Student: The target is a cupin from Flavobacteriaceae: MENEDFEEAITFNLSDIIDYKSNDIVVKNILIRDAVVIQYLLFDFGKVQAFEKSPFLRFIYIAEGKAEVVINNNSSFLQKGDSILIPGNTESSIEANQPFKMICTTIKND

The starting nanobody, numbered sequentially along its chain, is: EVQLVESGGGLVQPGGSLRLSCAASGRTDGIRKMAWYRQAPGKGRELVAGIARREDTYYADSVKGRFTISRDNAKNTLYLQMNSLRPEDTAVYYCAAHTRQRDSIGYLRRITKDYWGQGTLVTVSS

Structure prediction before any mutation:
């Protein structure tokens, strides 16, 4: 299943995405527009994604597993179904203390 | 720099047990997470078990209830106790360590370095 092939008005099932890649973060692009990017990410154990300092707001939803989100050195522990808004212009990261899957929505237009 | 050396592999009959060890040396104070991976001939490398800070553990479904990951922080040694071994557990087993650093301008940006051992062969056969 290619991540660029999601069509409008056609249903798709993210659970059909193949498994984690060993020692890697798999990224599938659901939607890329000037104002918004929606991505599905699968983290293997131990992987860390730092969010570049930018003005953009991000919405994180944990689809499977458990994740640790660090915002300004403060940890929040999220499990399946948990969500968090990461404010723009902050130091933040998300890391896998176990494999997890998430949906990340980046809002580029204020 | 972190160096990882695995030991404890060998030939074992189905139903048997082995204990793998991974000795970590060098600048081990930055290690946040450690794991065991394995690679069978002709297959990709897969996560077997992981242990994070605060002793949070994770196991692949294929090994749950049979394998136990543990760590001795005083000895900087990671262990994998493997019980009820099956022929499909035959693989080279690798120890991995994941570290974290701040970047050069002080952001809490995660510069992750991954360190791997050379591997130890486990063969499960009659």
């Amino acid at each position: 299943m290619e991540n660029e092939d999601f069509e409008e008005a056609i249903t798709f099932n993210l659970s059909d995405i193949i498994d984690y890649k060993s020692n890697d973060i798999v990224v599938k692009n659901i939607l890329i527009r000037d104002a918004v990017v929606i991505q599905y990410l699968l983290f293997d154990f131990g992987k860390v994604q730092a969010f570049e300092k930018s003005p953009f707001l991000r919405f994180i939803y944990i689809a499977e597993g458990k994740a640790e989100v660090v915002i300004n050195n403060n940890s929040s522990f999220l499990q399946k179904g948990d969500s968090i808004l990461i404010p723009g212009n902050t130091e933040s990261s998300i890391e896998a203390n176990q494999p997890f899957k998430m949906i990340c929505t980046t809002i580029k237009n204020d | 720099e972190v160096q990882l050396v695995e030991s404890g592999g060998g030939l074992v009959q189905p139903g048997g047990s082995l204990r793998l060890s991974c000795a970590a040396s060098g600048r081990t104070d930055g290690i946040r997470k450690m794991a065991w991976y394995r690679q069978a001939p002709g297959k990709g490398r897969e996560l077997v078990a992981g242990i994070a800070r605060r002793e949070d553990t994770y196991y692949a479904d294929s090994v749950k209830g049979r394998f136990t990951i543990s760590r001795d922080n005083a000895k900087n040694t990671l262990y994998l106790q493997m019980n009820s071994l099956r022929p499909e557990d035959t693989a080279v087993y690798y120890c991995a360590a994941h570290t974290r650093q701040r970047d050069s301008i002080g952001y809490l940006r995660r510069i992750t370095k991954d360190y791997w051992g050379q591997g130890t062969l486990v063969t499960v056969s009659s």

Tutor: All structures and binding effects here are computed, not measured.

Student: Would K33Y with I51M strengthen the binder's grip?

Tutor: No, the predicted grip weakens. The binder's Lys33, in CDR1, lies against the target's Phe45, forms a salt bridge with Glu95 and hydrogen-bonds to Asn97, while Ile51 in CDR2 only grazes Phe45. Losing the charge may matter, but the mutations come together and the variant cannot be placed reliably.

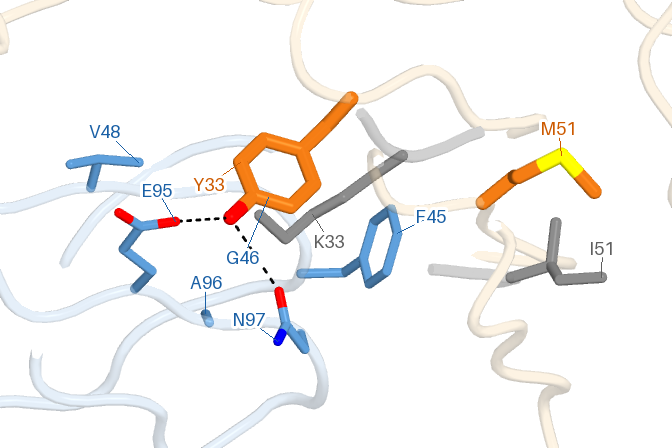
K33Y and I51M near target Phe45, Glu95 and Asn97, with old side chains gray, new ones orange and target residues blue. Each close-up shows one of several predicted models, with close polar atoms joined by dashes; the description keeps to bonds found in a majority of the models.

Student: Is G50L with R110K predicted to strengthen or weaken binding?

Tutor: Predicted to weaken it greatly. Gly50 in CDR2 brushes the target's Phe45; Arg110 in CDR3 rests on target Val48 and hydrogen-bonds to Ser93. Leucine might crowd the space glycine leaves, but no dependable pose shows which mutation hurts.

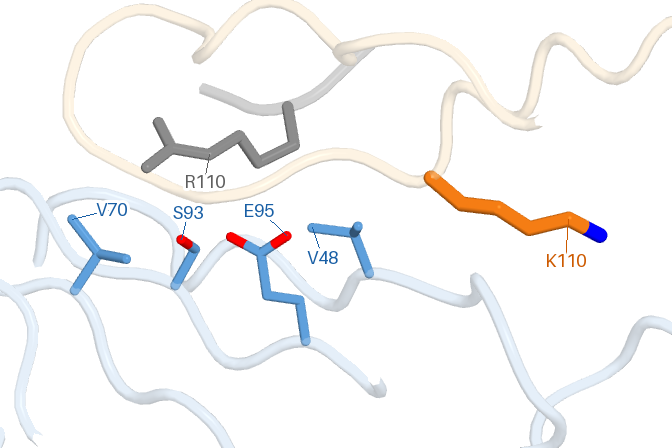
R110K laid onto the earlier design's pose, near target Val48 and Ser93.

Student: Is the A52L variant predicted to be the better binder?

Tutor: No, predicted far worse. Ala52 in CDR2 sits against the target's Asn97. Leucine seems to suit this version of the binder poorly, though its placement is too uncertain to say why.

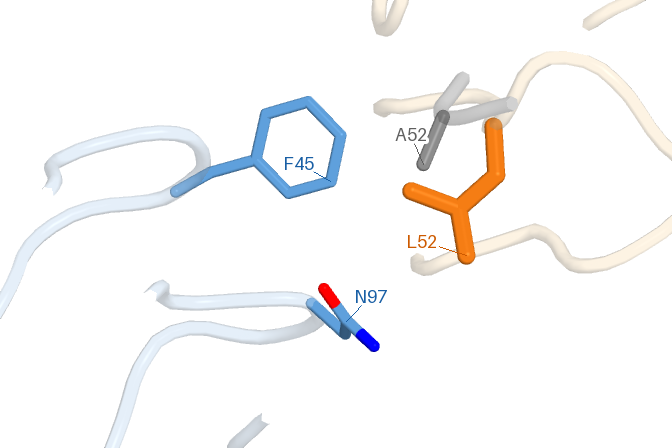
A52L beside target Phe45 and Asn97.

Student: Would A52N with G106N strengthen the grip?

Tutor: No, modelled binding falls sharply. A polar amide replaces the methyl that meets target Asn97, while Gly106 in CDR3 has no stable contact, although glycine can help a loop turn. Without a trustworthy pose, either could be responsible.

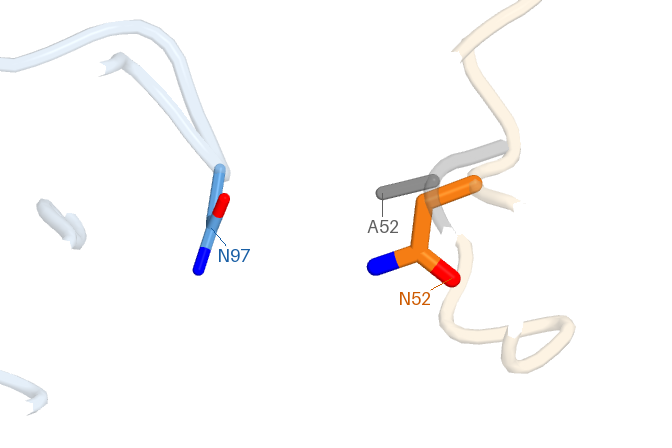
A52N beside target Asn97.

Student: Is H98Y predicted to strengthen or weaken binding?

Tutor: Predicted to strengthen it, making this the best design so far. Like histidine, Tyr98 in CDR3 lies against the target's Phe45 and Gly46, and its larger aromatic ring may cover that patch more fully. The binder's Ile111 also gains contact with target Val48.

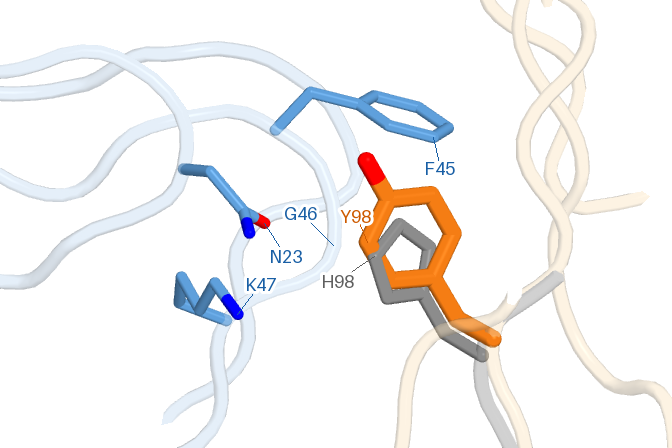
H98Y among target Asn23, Phe45, Gly46 and Lys47.

Student: With H98Y kept, is adding Y58R and T112I predicted to give a better binder?

Tutor: No, predicted much worse, with no reliable pose. Tyr58 in CDR2 rests on the target's Gln98 and Pro99, whereas Thr112 in CDR3 only skims target Gly46 to Val48. Aromatic rings stack well on proline, so losing tyrosine is a plausible cause, though not an isolated one.

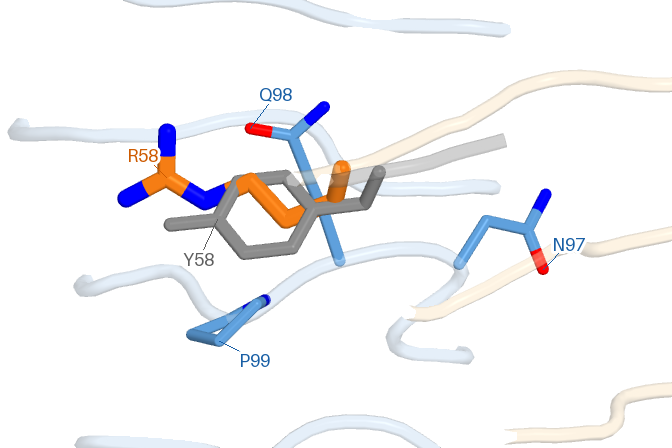
Y58R beside target Asn97, Gln98 and Pro99.

Student: Would R32N with Y107R tighten the grip?

Tutor: Yes, predicted binding strengthens, and both mutations join the best design so far. The contacts hardly explain it. Position 32 in CDR1 loses its salt bridge to target Glu95, and Arg107 in CDR3 finds no steady partner where tyrosine grazed target Glu52. The binder's Arg110 gains packing against target Ala50 and Ser93, but its Ile111 leaves target Val48 and its Asp114 loses a salt bridge to target Lys47.

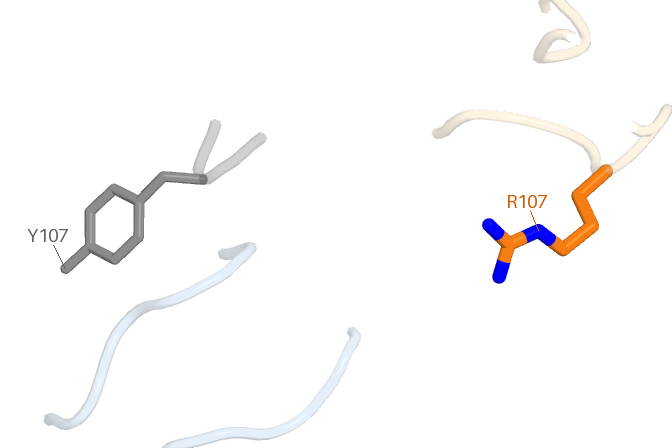
Y107R, with the old binder laid onto the new pose.

Student: Is D56E with R110K expected to strengthen or weaken binding?

Tutor: Neither; predicted binding stays about the same, so neither is kept. The binder's Arg110 now forms salt bridges with target Glu52 and Glu91 and hydrogen-bonds to the nearby backbone. Lysine lies on that patch without those bonds. Glu56 in CDR2 merely brushes target Asn97 and Gln98, and the binder's Lys33 loses its hydrogen bond to Asn97.

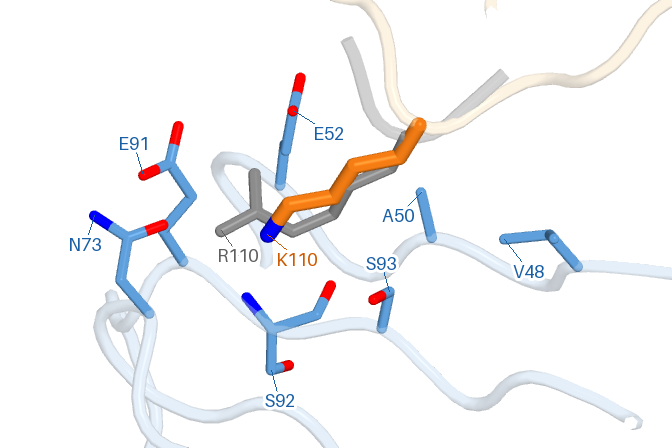
R110K near target Glu52, Glu91, Ser92 and Ser93.

Student: Is R110K alone predicted to be the better binder?

Tutor: No, predicted comparable, and it is set aside. Lysine here only grazes the target's Val48 and Ala50. Arginine's extensive network therefore seems to contribute less than its appearance suggests, perhaps because exposed charges interact nearly as well with water.

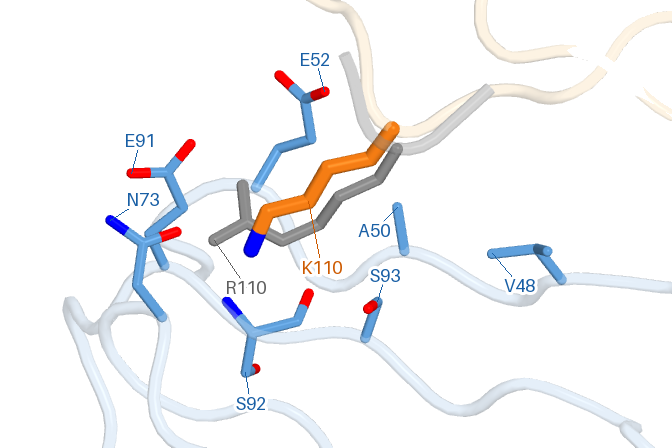
R110K near target Val48, Ala50, Glu52 and Glu91.

Student: Would Y58E with R100G strengthen the grip?

Tutor: No, the predicted grip is far weaker. The binder's Glu58 still meets target Gln98 and Pro99, but without an aromatic face. Glycine at CDR3 position 100 removes a salt bridge to target Glu95, and binder Arg110 stops packing against target Ser93. Either mutation could account for the drop.

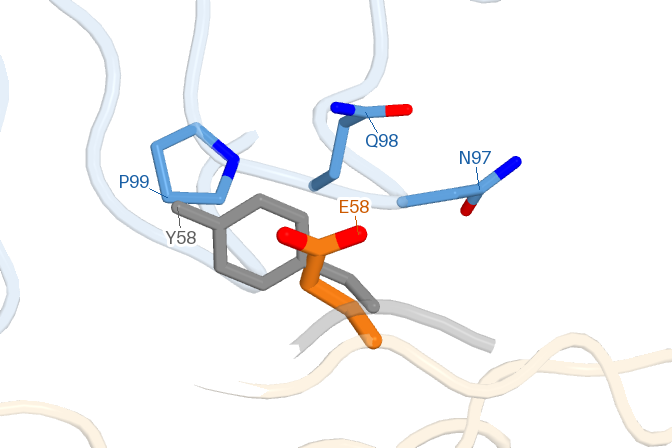
Y58E beside target Asn97, Gln98 and Pro99.

Student: Is A52L with D56E predicted to strengthen or weaken binding?

Tutor: Neither; the prediction hardly moves, and the pair is dropped. The binder's Leu52 reaches target Phe45 as well as Asn97, its Glu56 forms a salt bridge with target Lys66, and its Asn32 hydrogen-bonds to target Glu95. So leucine can fit after all. Whether D56E or the mutations kept earlier allow this is unclear.

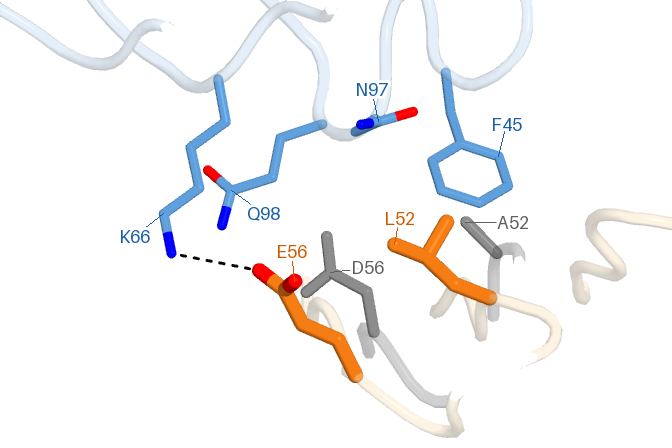
A52L and D56E near target Phe45, Lys66 and Asn97.

Student: Is R110N with D114G predicted to bind better?

Tutor: No, predicted far worse. The binder's Asn110 touches target Ala50 and hydrogen-bonds to Ser93, without arginine's salt bridges. Gly114 in CDR3 gives up a hydrogen bond to target Asn23, and framework Arg45 loses its backbone hydrogen bond to target Ser22. Since R110K sheds the same salt bridges harmlessly, D114G is the likelier cause.

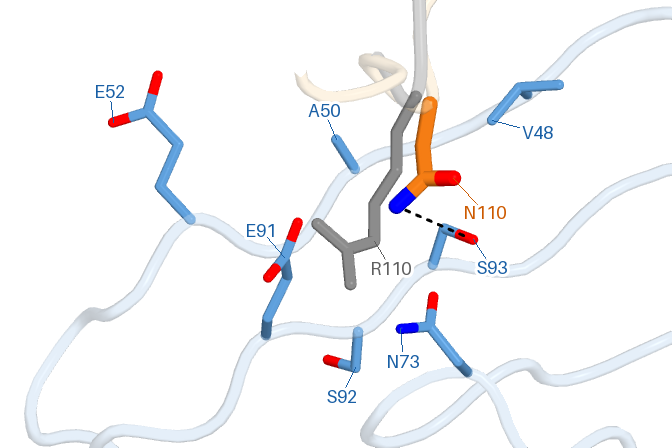
R110N near target Ala50, Glu52, Glu91 and Ser93.

Student: Would I51E with R110L improve the grip?

Tutor: No, computed binding stays roughly where it was, and neither is kept. Binder position 51 still only brushes target Phe45, and Leu110 makes no lasting contact. Again, the arginine looks dispensable.

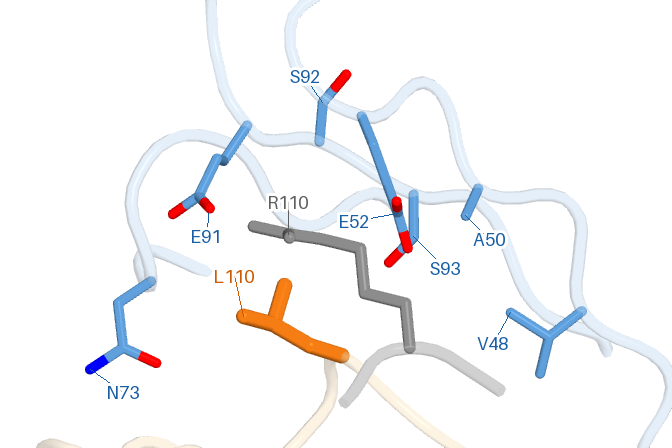
R110L with target Ala50, Glu52 and Glu91.

Student: Is Y58L with R110Y predicted to strengthen or weaken binding?

Tutor: Predicted to weaken it severely, leaving no credible pose. Leucine is hydrophobic but offers no flat ring to the target's Gln98 and Pro99. That may be the problem, given that binder position 110 tolerates other changes, although a bulky tyrosine there could also interfere.

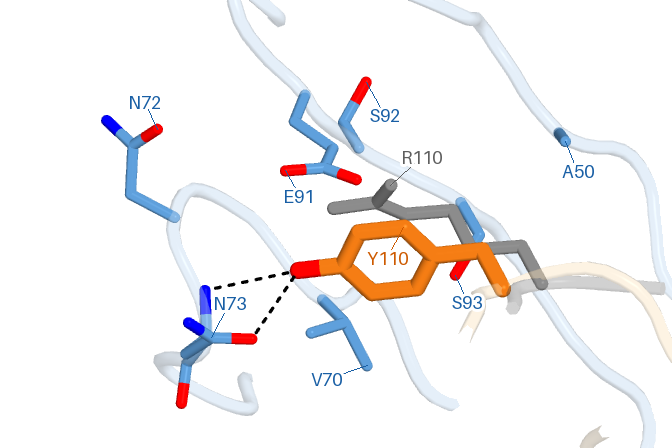
R110Y near target Ala50, Asn73, Glu91 and Ser93.

Student: Is R110K with I111G predicted to be the better binder?

Tutor: Yes, predicted better, and it becomes the best design so far. Neither new CDR3 residue holds a target contact, so Arg110's network is gone, while the binder's Arg100 gains packing against target Val48. Because R110K alone changes little, I111G probably matters, alone or with lysine. Glycine's flexibility may let the loop settle differently.

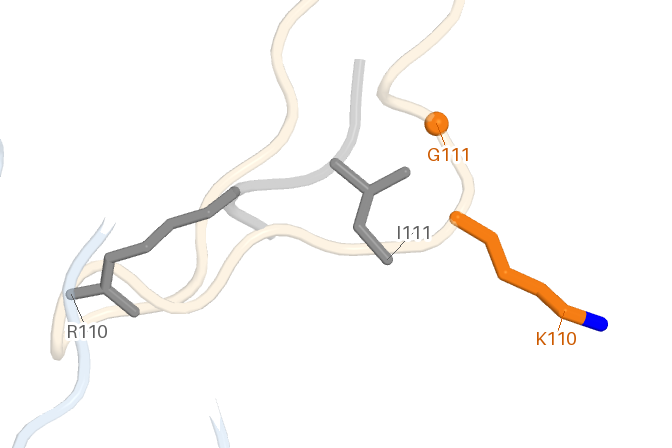
R110K and I111G, with the old binder laid onto the new pose.

Student: Would R107F strengthen that design's grip?

Tutor: No, predicted binding weakens greatly. By now the binder's Arg107 lies against target Glu52 and Glu91, forming a salt bridge with the latter. Phenylalanine instead meets target Lys108 in a shifted pose. Other CDR3 contacts appear, but those with target Ser22 and Phe77 are lost. The acidic patch seems to suit a positive side chain here.

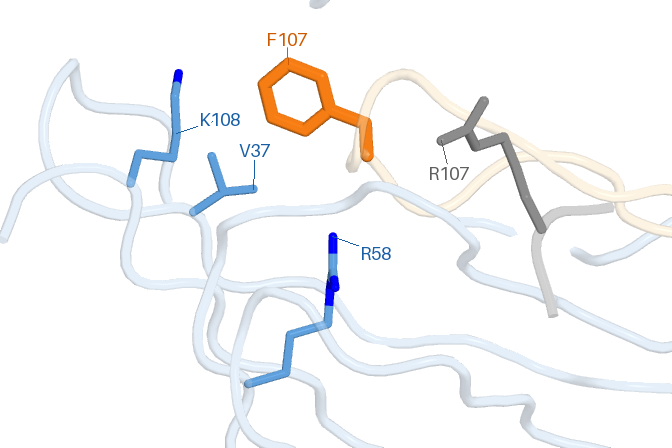
R107F with target Val37, Arg58 and Lys108, the old binder laid onto the new pose.

Student: Is L108I with D114T predicted to strengthen or weaken binding?

Tutor: Predicted to weaken it. In CDR3, Ile108 loses leucine's contact with target Val48, and Thr114 touches target Asn23 without aspartate's hydrogen bond. New salt bridges, from binder Arg53 to target Glu95 and binder Lys110 to target Glu52, apparently fail to compensate. The two mutations' effects cannot be separated.

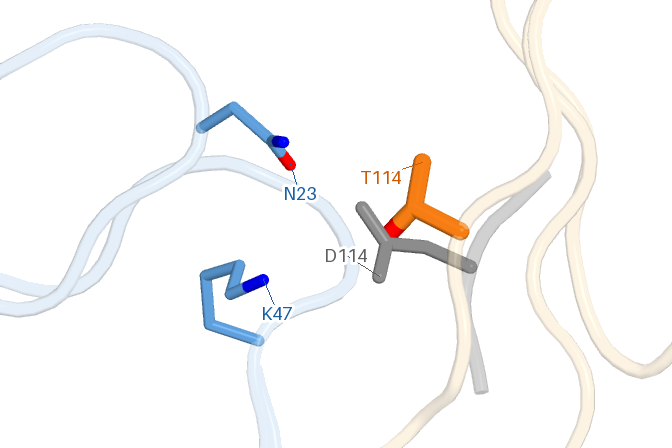
D114T beside target Asn23 and Lys47.

Student: Which design comes out best overall?

Tutor: The one carrying R32N, H98Y, Y107R, R110K and I111G. It is predicted to bind far better than the start, with moderate confidence in its modelled interface: EVQLVESGGGLVQPGGSLRLSCAASGRTDGINKMAWYRQAPGKGRELVAGIARREDTYYADSVKGRFTISRDNAKNTLYLQMNSLRPEDTAVYYCAAYTRQRDSIGRLRKGTKDYWGQGTLVTVSS

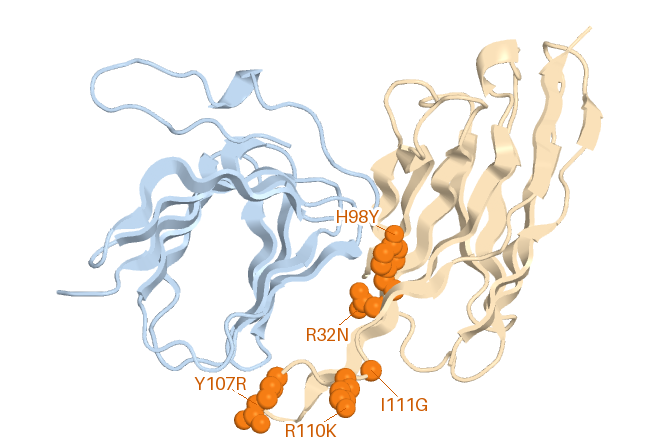
The final complex, with the target pale blue, the binder pale orange and the mutated side chains as orange spheres.

Student: What does this target want from a binder?

Tutor: The predictions favor covering the target's Phe45 and Pro99 with nonpolar and aromatic surfaces, supplied by the binder's Ala35, Leu47, Tyr58 and Tyr98. Of the gains, only Tyr98's is traced to a single mutation.

Around that patch, they favor positive charge: binder Lys33, Arg100 and Arg102 at target Glu95, and binder Arg107 at target Glu91. The binder's Asp114 adds a hydrogen bond to target Asn23, and its Leu108 covers target Val48. Glycine at binder position 111 may help the loop fit, while position 110 needs no arginine and alanine is the safer choice at 52.

They argue against phenylalanine at binder position 107 and against replacing Lys33, Tyr58, Arg100, Leu108 or Asp114, although the evidence for those residues comes entirely from paired mutations.